# Minibinder design review: anti-sigma 70 protein

The target is the anti-sigma 70 protein from Caudoviricetes.

Target sequence: MSSTESTELCRDIVATASILIKFEMCHIMDSQSSFVEFLNAAGFRTVRGKEFSKMSFRKMWERLSPSEIKDILSEFDSRNFDILSTMVER

Starting binder: MKKLIKKLKKLKKEKEKLIELAKNGEFSEEVSKYYGGGYDQVIRIFDAMIEFVEKEIEEEEKQ

Computed backbone of the complex, before any changes:
Amino acid sequence: MSSTESTELCRDIVATASILIKFEMCHIMDSQSSFVEFLNAAGFRTVRGKEFSKMSFRKMWERLSPSEIKDILSEFDSRNFDILSTMVER
Amino acid sequence: MKKLIKKLKKLKKEKEKLIELAKNGEFSEEVSKYYGGGYDQVIRIFDAMIEFVEKEIEEEEKQ
């Protein structure tokens, strides 16, 4: 059930993480719980229109192949790659 | 405390710059991809960041 909507949502989430890093708010990404809370506060929803949980966040990334994840991560600043990859790779 | 207030002001100024870009027709697809969404979503991201910093300021004021 991988879809273009799911892949673009994942890309948007990584872009959001990159913005948090740029504005010195990386601490929000210290746990999946705090990052999920932030995403919901920012109005992100699953492709089915529901609030993220830790489980639905993890499952969203599990639907992507490793190459799709790497393609998404390659669009963003390599200095922040380690932080971004820990949030998207499990 | 001073660092959090400066961060809050910086976030609000950046949000205002993005609003002005949109009004001038300069919120391009390149800007959209950089911020990870269309104008409305980007504004929501900044509003969420502002809210989180405001919560941090309130927590420090209780200390």

All structures and binding effects described here are computed predictions, not measurements.

## Step 1: M49P

Binder M49, in helix 3, nestles among the target's I19, L20, M25 and F38. Proline here is predicted to diminish binding sharply. It reaches only I19 and L20, and the pose shifts. Lacking both methionine's length and a backbone NH, it probably underfills this hydrophobic site and distorts the helix.

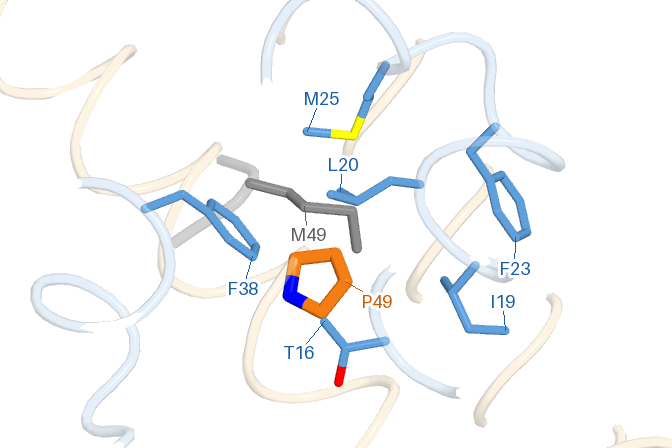
M49P beside target I19, L20, M25 and F38, with the old side chain gray, the new one orange and target residues blue. Dashes in these pictures mark polar contacts in a single prediction; only those that persist from model to model count as bonds in the text.

## Step 2: A48S + M49I

Binder A48 lies against target F38, A41 and A42, next to the hydrophobic site of M49. The predicted effect is strongly negative. No reliable pose emerges, so contacts offer no explanation. Serine's hydroxyl may suit the nonpolar surface poorly, or branched isoleucine may fit badly; the two cannot be separated.

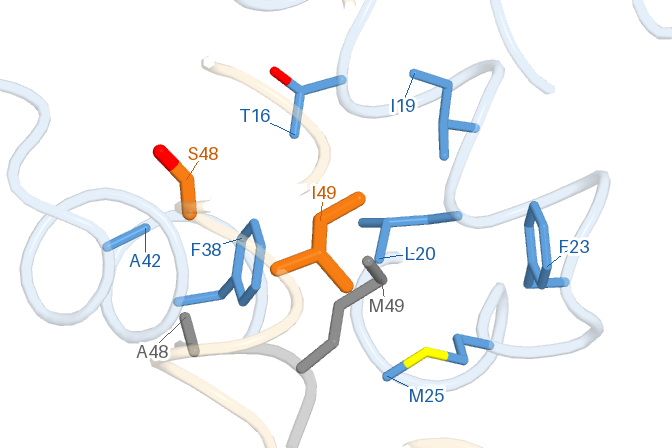
A48S + M49I with target I19, L20, M25, F38 and A42.

## Step 3: M49F

An aromatic ring replaces the binder methionine that spans target I19, L20, M25 and F38. In silico, this underperforms the running best by a wide margin. The ring keeps three partners but misses M25, and binder R44 leaves target A42. Hydrophobicity alone seems insufficient: all the variants here are consistent with a need for a long, flexible chain.

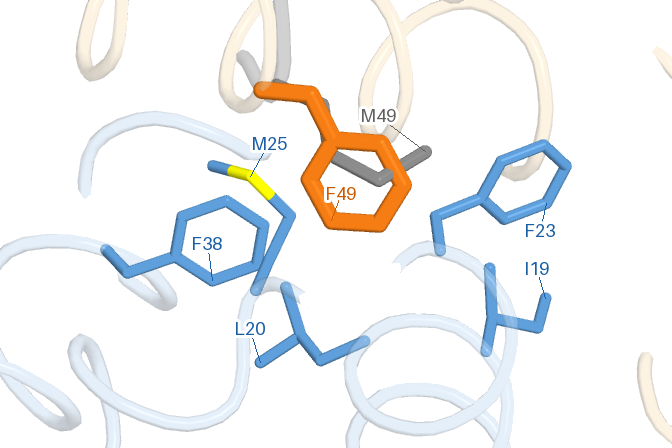
M49F among target I19, L20, F23, M25 and F38.

## Step 4: G37Y + E56K

Binder G37, in a loop, only grazes target D12, while E56 in helix 3 hydrogen-bonds to target H27. Together the mutations are predicted to diminish binding. The tyrosine rests on D12, but the lysine finds no stable partner, and binder F52 trades target E37 and F38 for M25. Losing either the hydrogen bond or glycine's flexibility could be responsible.

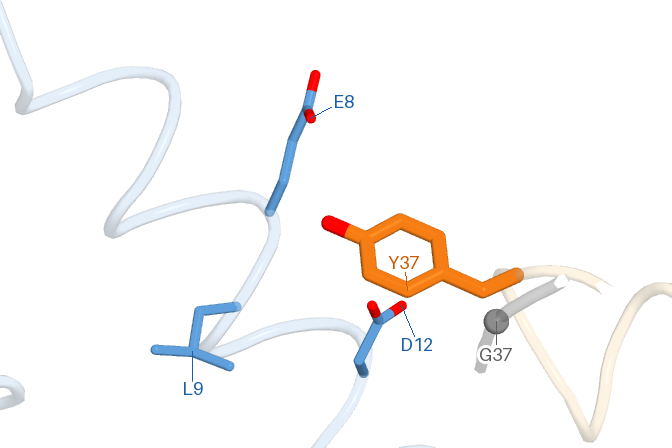
G37Y near target E8, L9 and D12.

## Step 5: V53W

Binder V53, in helix 3, touches target M25. With tryptophan, the predicted effect is negative. The ring adds contact with target H27, while binder K7 loses its hydrogen bond to the backbone of target E24. The extra bulk may disturb how the binder sits.

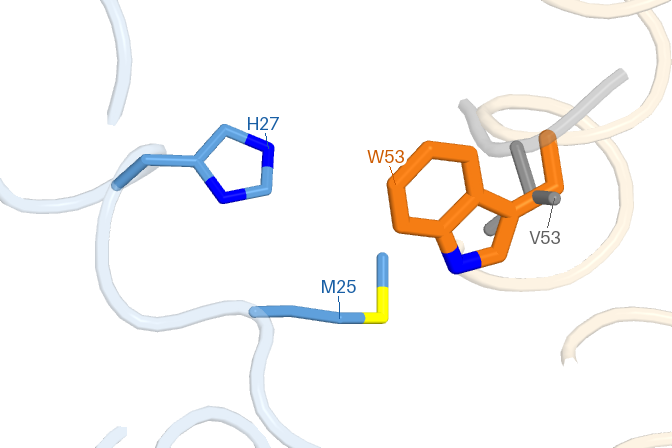
V53W beside target M25 and H27.

## Step 6: E14G

Binder E14, in helix 1, leans on target F23. Removing its side chain leaves predicted binding about level. Glycine makes no lasting contact, and binder F52 moves from target E37 and F38 toward M25. The glutamate is probably dispensable because other binder residues also cover F23.

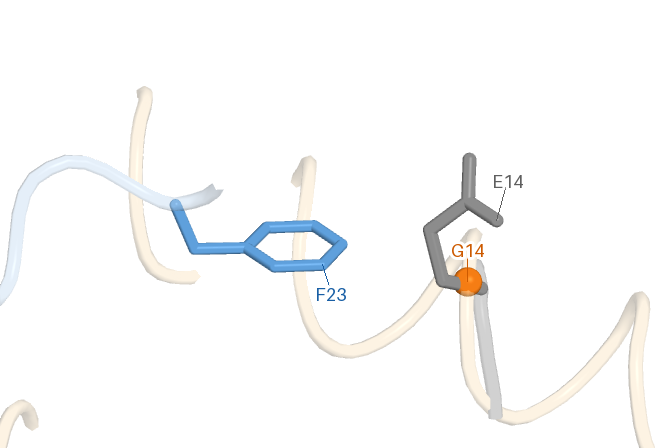
E14G next to target F23.

## Step 7: K33H

Binder K33, in helix 2, just brushes target A15. Histidine performs about as well in silico. It makes only glancing contact with target R11 and E75, suggesting a peripheral position.

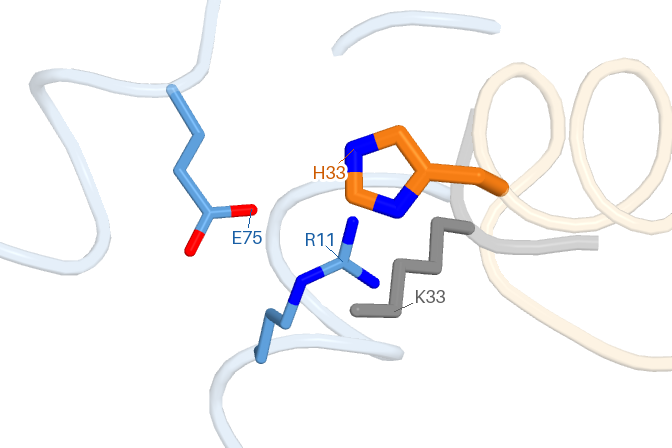
K33H with target R11 and E75.

## Step 8: K7N + Y35L

In binder helix 1, K7 hydrogen-bonds to the backbone of target E24 and touches M25; in helix 2, Y35 rests on target I19. The predicted effect is neutral. Both shorter replacements merely skim the target, and binder F52 slides toward target M25 and H27. Neither original contact looks essential, so the lost K7 bond is unlikely to explain step 5 alone.

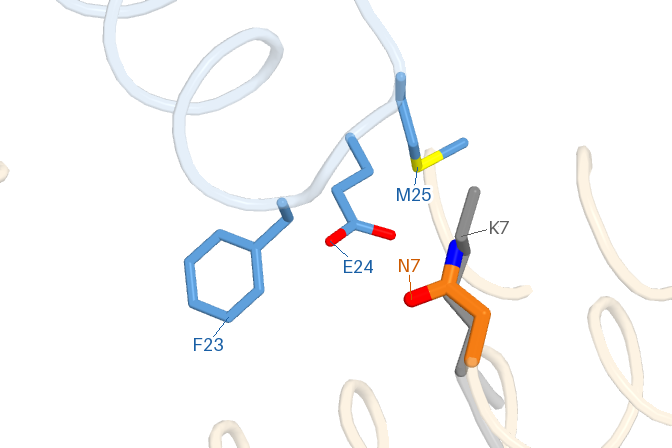
K7N near target F23, E24 and M25.

## Step 9: K10I

Binder K10, in helix 1, lies along target F23. Predicted binding hardly changes with isoleucine. The contact persists, presumably because it relies on hydrocarbon that either side chain can supply.

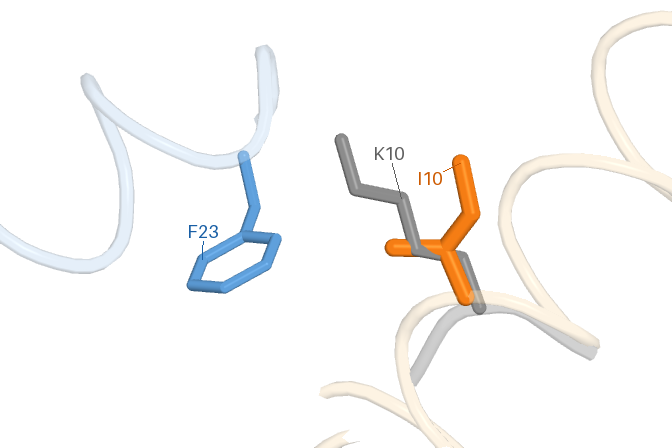
K10I beside target F23.

## Step 10: R44F + V53F

In binder helix 3, R44 touches target A42 and V53 touches target M25. This pair is predicted to diminish binding severely. The model gives no trustworthy pose to interpret. Crowding at position 53 would fit step 5, but R44F could equally be at fault.

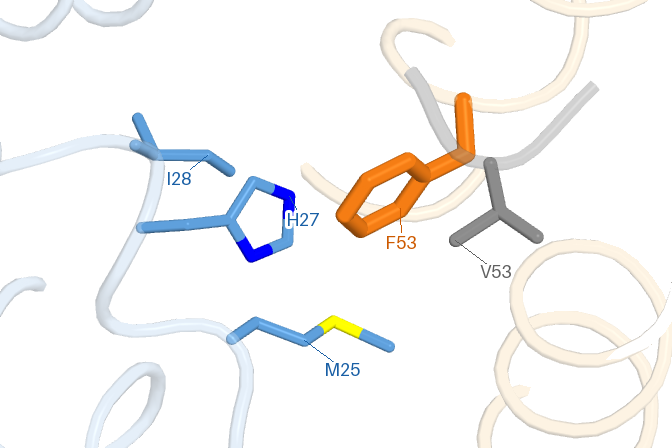
V53F with target M25, H27 and I28.

## Step 11: Y35L

This time the binder tyrosine resting on target I19 changes alone. The design roughly matches the running best in silico. Leucine only grazes target D12 and A15, supporting the inference from step 8 that the ring contributes little.

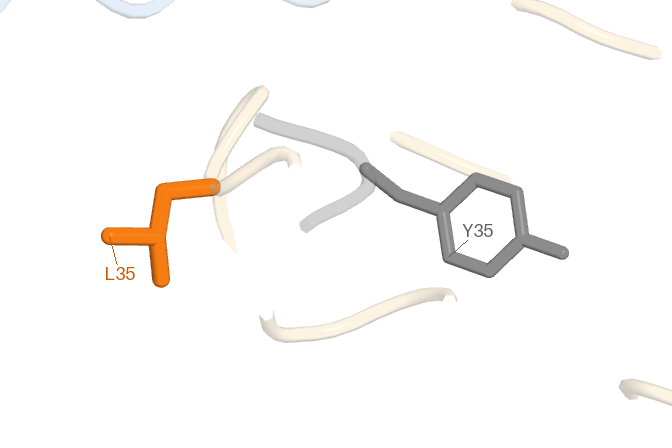
Y35L, with the old binder laid onto the new pose and no target residue close enough to draw.

## Step 12: L11E

Binder L11, in helix 1, sits against target F23. Glutamate has a negative predicted effect. It still touches F23, but the helix's contacts rearrange: binder L4, K7 and L8 gain contacts, K10 and E14 leave F23, and K7 loses its hydrogen bond. A carboxylate is probably a poor partner for this hydrophobic ring.

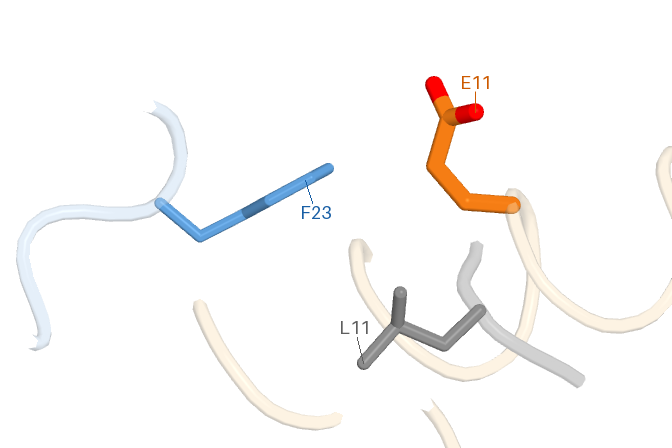
L11E near target F23, with the old binder laid onto the new pose.

## Step 13: Y34V

Binder Y34, in helix 2, lies against target K22 and hydrogen-bonds to it. Valine is predicted to make little difference. It gives up both interactions and only skims target A15. The bond may be worth little because water can satisfy the lysine instead.

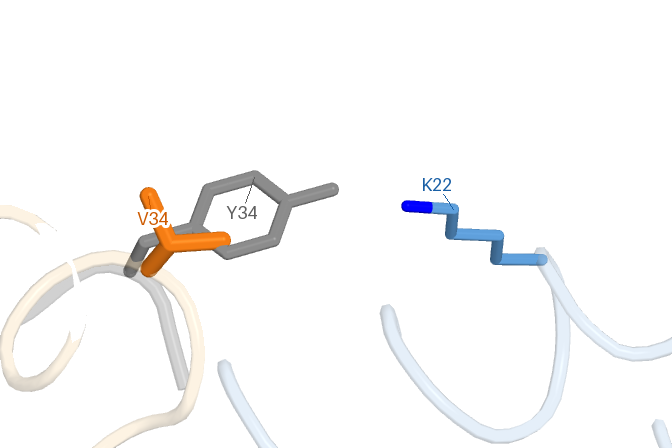
Y34V near target K22.

## Step 14: Q41V

Binder Q41, in helix 3, hydrogen-bonds to the backbone of target A42 and touches target F44. The valine variant underperforms in silico. It scarcely reaches either partner, while binder A48 loses target A41 and binder F52 loses target E37. Valine is likely too short to bridge the gap.

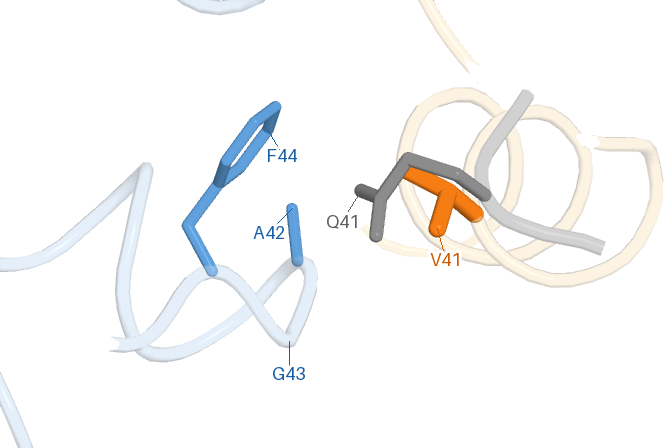
Q41V with target A42, G43 and F44.

## Step 15: Q41W + K55R

Binder Q41 contacts target A42 and F44, while K55, farther along helix 3, only brushes target E37. The pair is predicted to boost binding and becomes the running best. Tryptophan gives up the hydrogen bond but covers target D12, A15, I19 and F44, and arginine forms a salt bridge with E37. Binder Y35 and M49 also gain target F23, and the backbone of binder G36 hydrogen-bonds to target R11. Nonpolar burial, charge pairing or both may account for the gain.

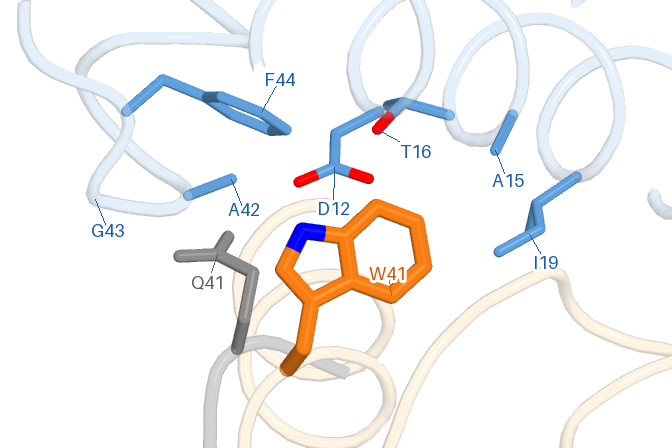
Q41W among target D12, A15, I19, A42 and F44.

## Step 16: K7R + F52I

Binder K7 contacts target E24 and M25, and F52 in helix 3 lies across target I28, E37 and F38. Against the new running best, the predicted effect is negative. Arginine gains a salt bridge with E24, but isoleucine exchanges E37 for M25, and binder R55 loses its salt bridge. The phenyl ring may help seat this end of the helix, although neither mutation is tested alone.

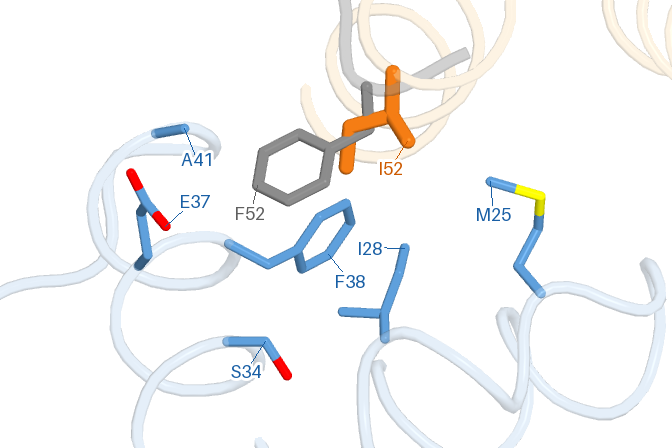
F52I with target M25, I28, E37 and F38.

## Step 17: W41M

Binder W41 covers target D12, A15, I19 and F44. Methionine outperforms it in silico and is carried forward with K55R. It retains only D12 and F44, so the contacts do not explain the gain. Perhaps a flexible chain provides the reach valine lacks while fitting more easily than tryptophan.

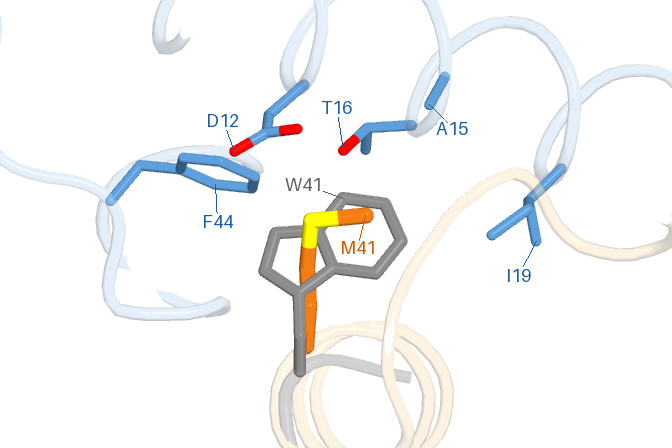
W41M among target D12, A15, I19 and F44.

## The final design

The best design carries Q41M + K55R. It has a confidently modelled interface and far outperforms the starting binder in silico.

Final binder: MKKLIKKLKKLKKEKEKLIELAKNGEFSEEVSKYYGGGYDMVIRIFDAMIEFVEREIEEEEKQ

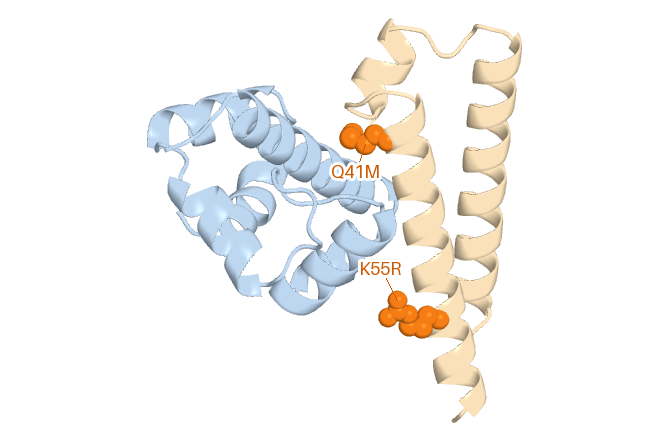
The final complex, with the target pale blue, the binder pale orange and the side chains that differ from the start as orange spheres.

## What the target wants

The predictions favor a hydrophobic face on binder helix 3, centered on a flexible M49 against target I19, L20, F23, M25 and F38. Binder I45, F46, A48 and F52 complete that face, though none is varied alone. Position 41 does best with a long, pliable, nonpolar chain reaching target F44, position 53 with compact valine, and position 11 with hydrophobic leucine against target F23.

At the polar edge, the favored design pairs binder R55 with target E37 and binder E56 with target H27, though their separate contributions are unresolved. Binder positions 7, 10, 14, 33, 34 and 35 appear tolerant of the substitutions tried on the starting design.

The predictions argue against proline or phenylalanine at binder position 49, large rings at 53, an acid at 11 and a short branched residue at 41. Extra contacts alone are a poor guide: tryptophan touches more of the target at both 41 and 53, yet the smaller methionine and valine are predicted to bind better.